The target is a STAS domain-containing protein from Amycolatopsis.

Target sequence: MTEDQWLPLSGSVVETIIQLHVRKEPGATVVSVEGEVDLLTAPRLAAVLTEQADGPAGLLVADLSTVDFFGAAGLEALAQAQRRAVRAGVSFRLVAGPQVRRLLSLLQSEQPLHVYESLAEAIG

Starting binder sequence: SEFKRRIKKFLEKMKERLKEAGVENYEEAVEALDEAADEVIEAVEEEGVEEELDAQDAGALIEKALLAGKKDKEDAKEAAKDIVKKLKAQ

Every structure here, and every gain, loss or tie, is a computed estimate rather than a measurement.

The first round combined Glu63Ile and Lys64Leu in the binder's third helix. Glu63 had rested against the target's Asp38, Leu39, Phe69 and Gly71 and hydrogen-bonded to the backbone of Leu39, Ala72 and Ala73, while Lys64 touched the target's Ala72 and Leu107. Computed binding went down sharply, and the pair was discarded. No reliable bound arrangement emerged. Isoleucine cannot make a carboxylate's hydrogen bonds, which may explain the loss, though neither mutation was tested alone.

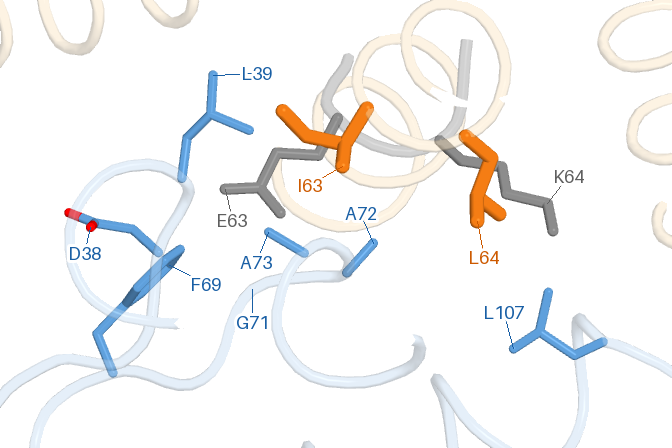
Glu63Ile and Lys64Leu near the target's Asp38, Leu39, Ala72, Ala73 and Leu107, with old side chains gray, new ones orange and target residues blue. In every panel, a dashed line is a polar contact in that particular model; the discussion ignores those that don't recur across predictions.

Round two tried Val23Leu, at a loop position touching the target's Trp6, together with Lys64Arg. The design came out behind in the prediction and was set aside. Its placement on the target was again too uncertain to say which mutation mattered.

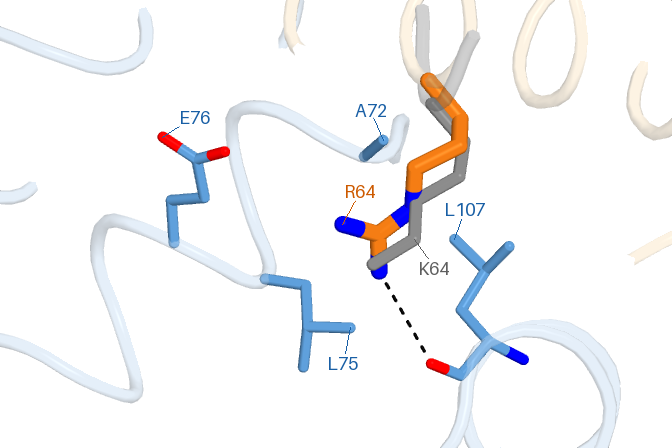
Lys64Arg with the target's Ala72, Leu75, Glu76 and Leu107.

Round three paired Glu20Ala, in the first helix, with Lys64Tyr. Glu20 had only grazed the target's Val13, and Lys64 still lay against Ala72 and Leu107. Predicted affinity was much higher, making this the best design so far. Ala20 settled against Val13, and Tyr64 kept the lysine's partners. Both mutations removed a charge beside nonpolar target residues, a plausible benefit whose credit could not be divided.

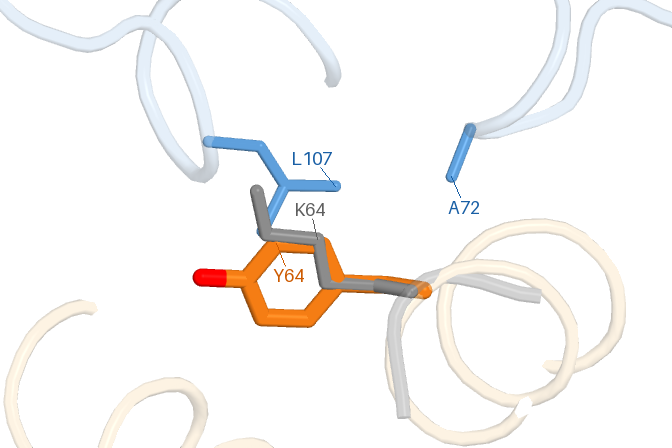
Lys64Tyr with the target's Ala72 and Leu107.

In round four, Leu87Tyr replaced a fourth-helix residue that leaned on the target's Leu106. Computed binding went up, and the mutation was kept. Tyr87 retained Leu106 and also reached the target's Arg102, lying against it and forming a hydrogen bond. A ring tipped with a hydroxyl probably suited this border between nonpolar and charged surface.

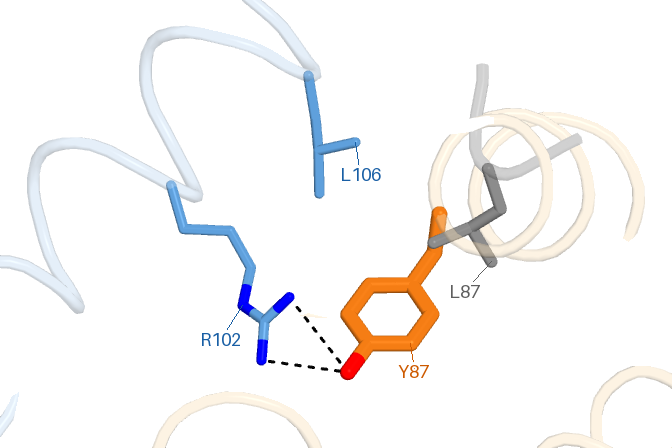
Leu87Tyr with the target's Arg102 and Leu106.

Round five made two loop mutations, Asn25His and Gln90Ala. Asn25 had brushed the target's Gln5, while Gln90 hydrogen-bonded to the target's Ser105 and touched Leu106. Predicted affinity was essentially unchanged, and neither was adopted. His25 found no lasting partner, and Ala90 only skimmed Leu106, suggesting that the glutamine's hydrogen bond was dispensable.

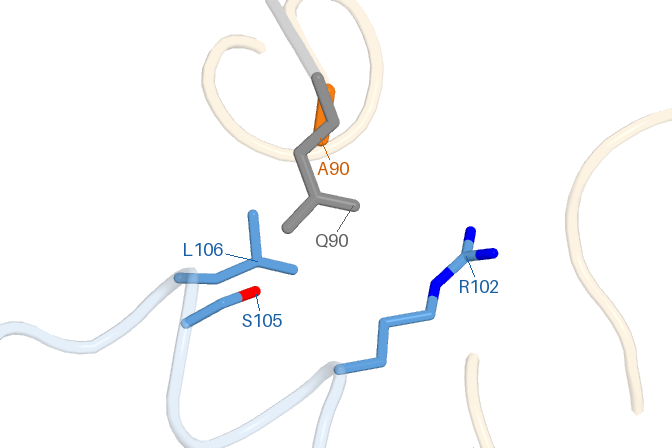
Gln90Ala with the target's Arg102, Ser105 and Leu106.

Round six brought Arg17Asn and Ala21Leu to the first helix. Arg17 had touched the target's Ile17 and formed salt bridges with its Glu36 and Asp38. Ala21 had nestled among the target's Pro8, Val13 and Leu40, with a backbone-to-backbone hydrogen bond to Leu9. The pair fell behind the best design so far in the prediction. Asn17 traded the salt bridges for a hydrogen bond to Glu36, while Leu21 reached the target's Val14 and Ile17 but lost the bond to Leu9. Either loss could have been responsible.

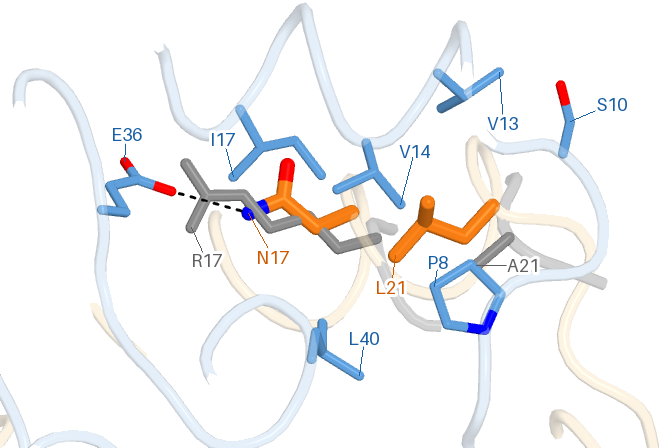
Ala21Leu and Arg17Asn with the target's Pro8, Val13, Val14, Ile17, Glu36 and Leu40.

Round seven tested Tyr64Arg alone, replacing the ring beside the target's Ala72 and Leu107. Computed binding dropped steeply, so tyrosine stayed. Arg64 touched both residues and even added a hydrogen bond to the backbone of Leu107, but the binder's Ile83 lost contact with that leucine. The patch apparently preferred an aromatic face to a flexible, charged chain.

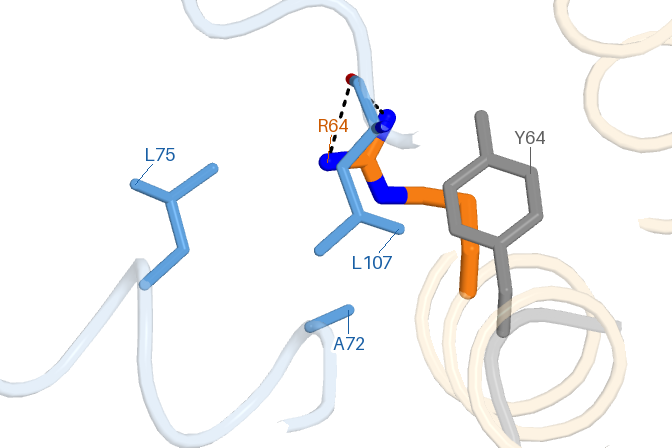
Tyr64Arg with the target's Ala72, Leu75 and Leu107.

Round eight isolated Arg17Asn, at the residue salt-bridged to the target's Glu36 and Asp38. The prediction was about level, and arginine was retained. Asn17 still touched the target's Ile17 and hydrogen-bonded to Glu36. The salt bridges seemed to add little over this, which pointed to Ala21Leu as the liability in round six.

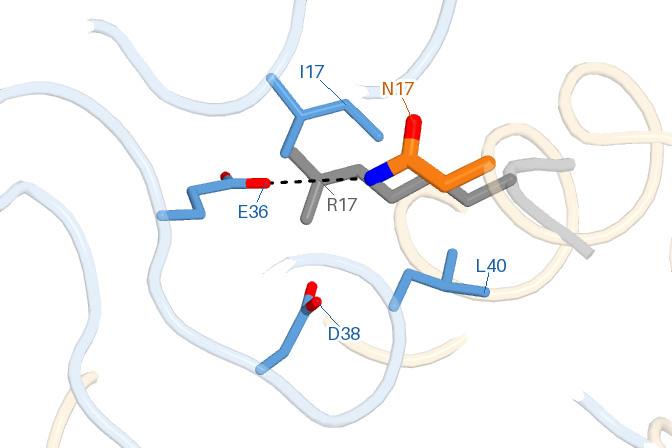
Arg17Asn with the target's Ile17, Glu36, Asp38 and Leu40.

Round nine combined Val23Pro and Gln90Arg, changing the binder's contacts with the target's Trp6 and with its Ser105 and Leu106, respectively. Predicted affinity was lower, and both were dropped. Pro23 made no steady contact, the binder's Ala21 lost its bond to the target's Leu9, and Arg90 brought a positive charge near the target's Arg102. A distorted loop, charge repulsion or both may have contributed.

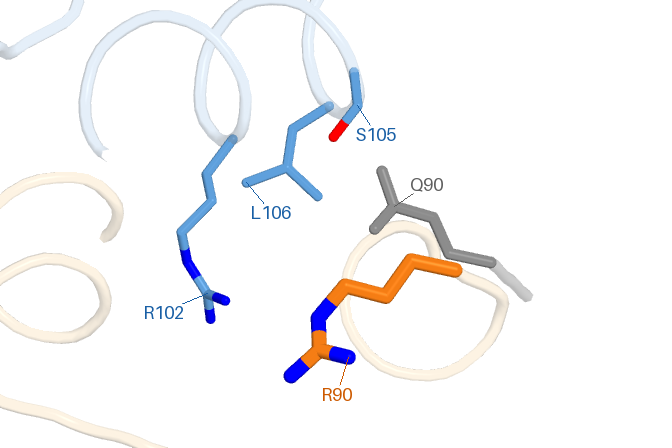
Gln90Arg with the target's Arg102, Ser105 and Leu106.

Round ten introduced Glu42Lys in the second helix and Asp54Gln in a loop. Glu42 had no regular partner, and Asp54 only brushed the target's Gln99. This design came out ahead in the prediction and became the best design so far. Gln54 hydrogen-bonded to the target's Arg102, as did the binder's Gln90 through that arginine's backbone. The binder's Ala60 met the target's Phe69, although Tyr87 no longer lay against Arg102. Glutamine's longer reach is a plausible explanation, but Lys42, while still making no steady contact, could have helped indirectly.

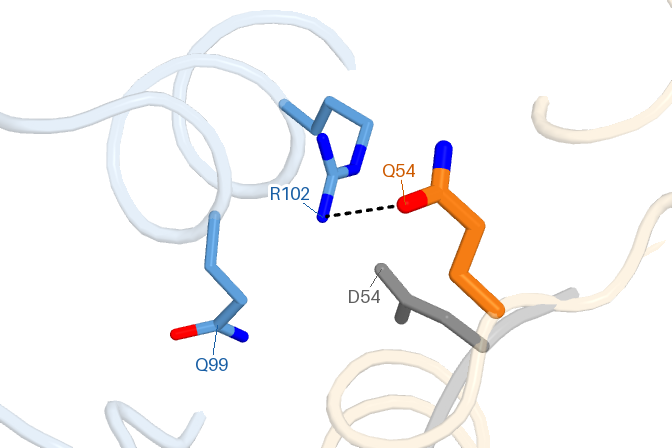
Asp54Gln with the target's Gln99 and Arg102.

In round eleven, Leu18Val shortened a first-helix side chain that rested on the target's Leu40. Computed binding went down by a wide margin, and leucine was kept. Val18 touched the target's Trp6 instead, and the binder's Ala21 also lost Leu40. Valine was probably too short to fill this space, and its branching near the backbone suits a helix less well.

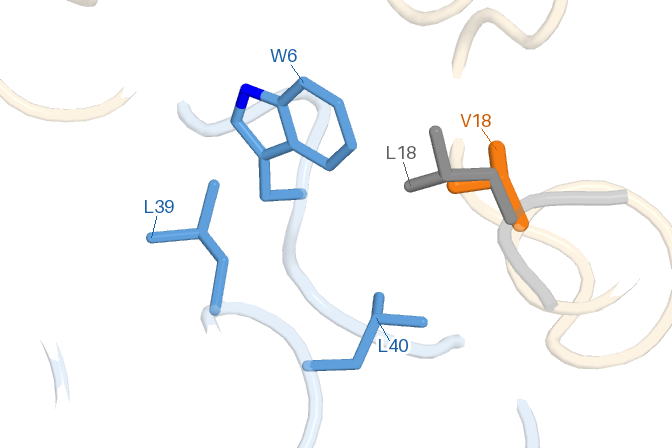
Leu18Val with the target's Trp6, Leu39 and Leu40.

Round twelve joined Arg17Asn with Glu63Asp. Arg17 still held its salt bridges, and Glu63 its hydrogen bonds to the target's backbone at Leu39, Ala72 and Ala73. The pair came out far behind in the prediction and was rejected. Asn17 behaved as before. Asp63 kept the bonds to Ala72 and Ala73 but lost Leu39 and Asp38. Since Arg17Asn had been neutral earlier, the likely cause was a carboxylate with too little reach to bridge both stretches of the target.

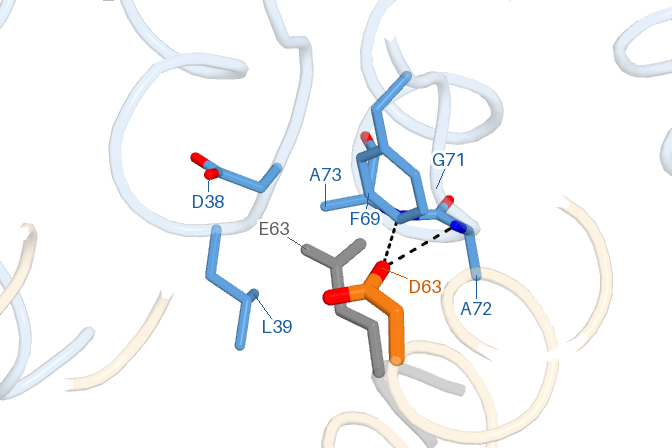
Glu63Asp with the target's Asp38, Leu39, Gly71, Ala72 and Ala73.

Round thirteen tried Ala21Leu, at the position bonded to the target's Leu9, with Lys86Leu, at a fourth-helix residue that then only grazed the target's Leu106. Predicted affinity was far lower, and neither was carried forward. Leu21 kept its nonpolar neighbors but again lost the backbone bond, a likely part of the cost. Leu86 made no more contact than lysine had.

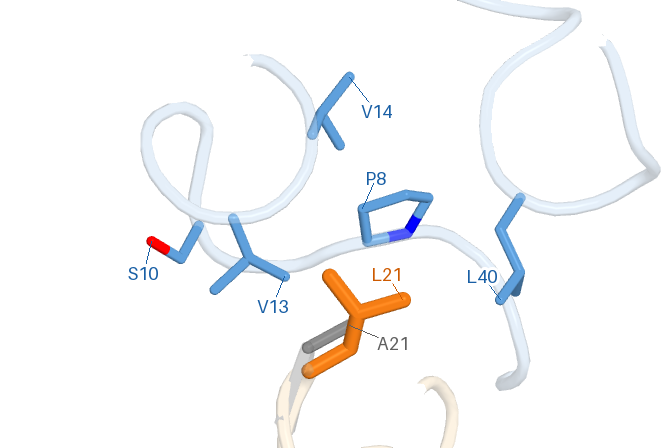
Ala21Leu with the target's Pro8, Ser10, Val13, Val14 and Leu40.

Round fourteen took Ala21Leu by itself, enlarging the residue tucked among the target's Pro8, Val13 and Leu40. Computed binding went down, so alanine remained. Leu21 lost both Pro8 and the bond to Leu9, suggesting that its bulk held the two backbones apart. The steeper fall in round thirteen hinted at an added cost from Lys86Leu, which the contacts did not explain.

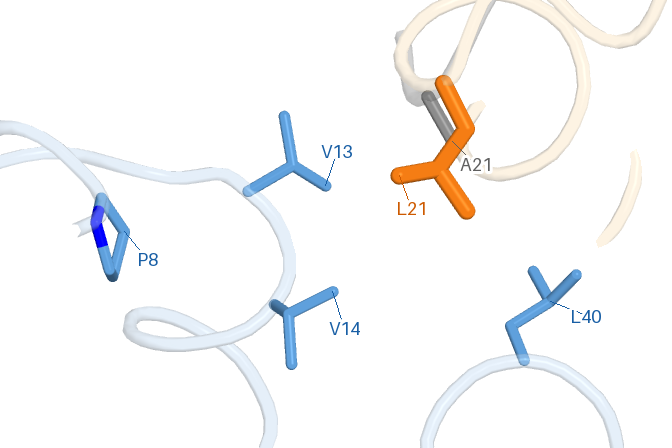
Ala21Leu with the target's Pro8, Val13, Val14 and Leu40.

Round fifteen made Asn25Glu, at the loop position that brushed the target's Gln5. Predicted affinity hardly moved, and the best design so far stood. Glu25 only skimmed the target's Met1 and Gln5, so this position seemed too peripheral to matter much.

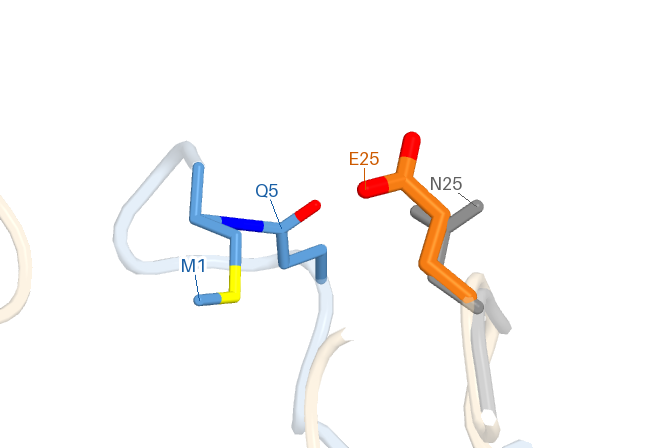
Asn25Glu with the target's Met1 and Gln5.

Round sixteen paired Met14Arg with Glu63Asp. Both original residues had touched the target's Asp38 and Leu39, Met14 doing so from the first helix. The prediction put this design behind, and it was not kept. Arg14 formed a salt bridge with Asp38 but gave up Leu39, and Asp63 again fell short of both. The new bridge may have softened the cost of aspartate, though Met14Arg was never tested alone.

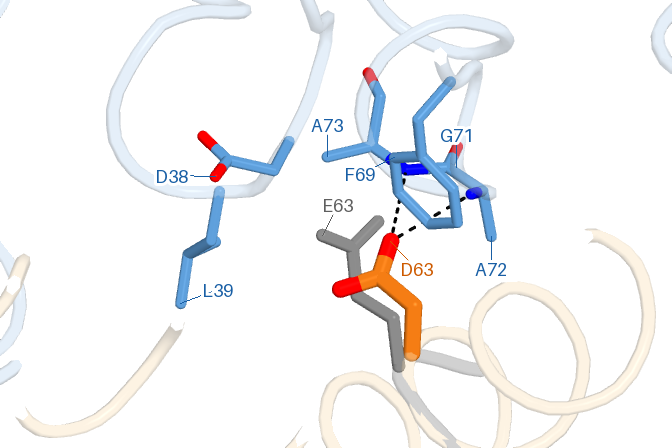
Glu63Asp with the target's Asp38, Leu39, Phe69, Gly71, Ala72 and Ala73.

Round seventeen combined Asp57Tyr and Leu61Met in the third helix. Asp57 had formed a salt bridge with the target's Arg102, while Leu61 made only glancing contact with Leu106. Computed binding went down markedly, and both were discarded. Tyr57 lay against the target's Leu103 instead, and Met61 remained marginal. Farther away, the binder's Ala21 lost its bond to the target's Leu9. Losing the salt bridge and shifting the binder plausibly did the damage, but the mutations were not separated.

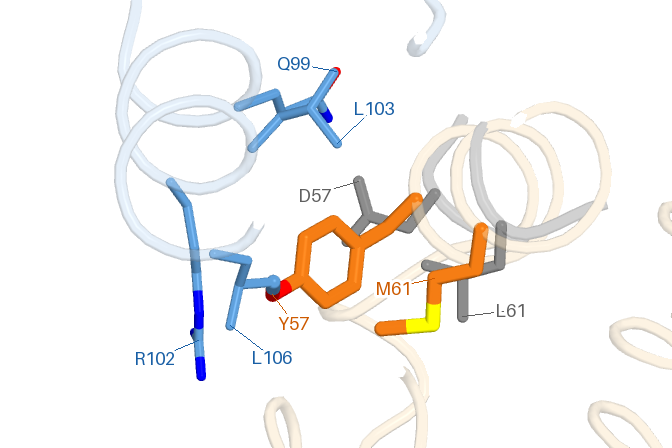
Asp57Tyr and Leu61Met with the target's Gln99, Arg102, Leu103 and Leu106.

The best design overall was the one from round ten, carrying Glu20Ala, Glu42Lys, Asp54Gln, Lys64Tyr and Leu87Tyr. Its predicted affinity was much higher than the starting design's, and its interface was modelled with confidence.

Final binder sequence: SEFKRRIKKFLEKMKERLKAAGVENYEEAVEALDEAADEVIKAVEEEGVEEELQAQDAGALIEYALLAGKKDKEDAKEAAKDIVKKYKAQ

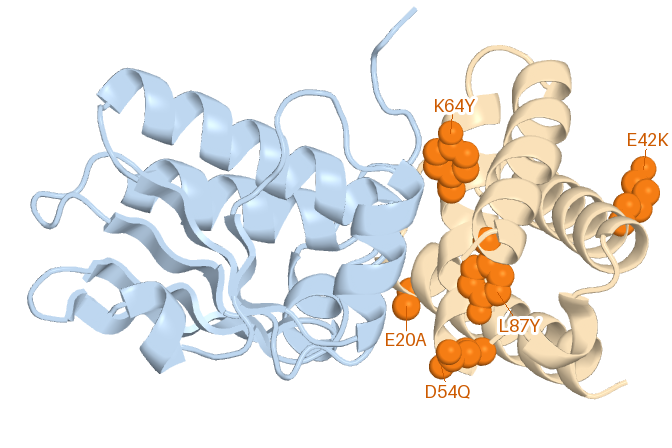
The whole final complex, with the target pale blue, the binder pale orange and side chains that differ from the start shown as orange spheres.

Against this target, the predictions favored side chains of well-matched length and shape. In the binder's third helix, they favored glutamate at 63, long enough to bond to the target's backbone at Leu39, Ala72 and Ala73, and tyrosine at 64 against Ala72 and Leu107. In the first helix, they favored leucine at 18 for the target's Leu40 and a small alanine at 21, allowing the backbone bond to Leu9. Tyrosine was preferred at binder position 87, beside the target's Leu106. With less certainty, because the mutations came in pairs, they favored binder Ala20 against the target's Val13, Val23 against Trp6, and Gln54 and Asp57 as polar partners for Arg102.

Binder positions 17 and 25 tolerated the substitutions tried. The predictions argued against shortening 18 or 63, enlarging 21, placing a positive charge at 64 and, more tentatively, bringing one near the target's Arg102. An extra hydrogen bond or salt bridge did not raise computed binding when it came at the expense of a close fit.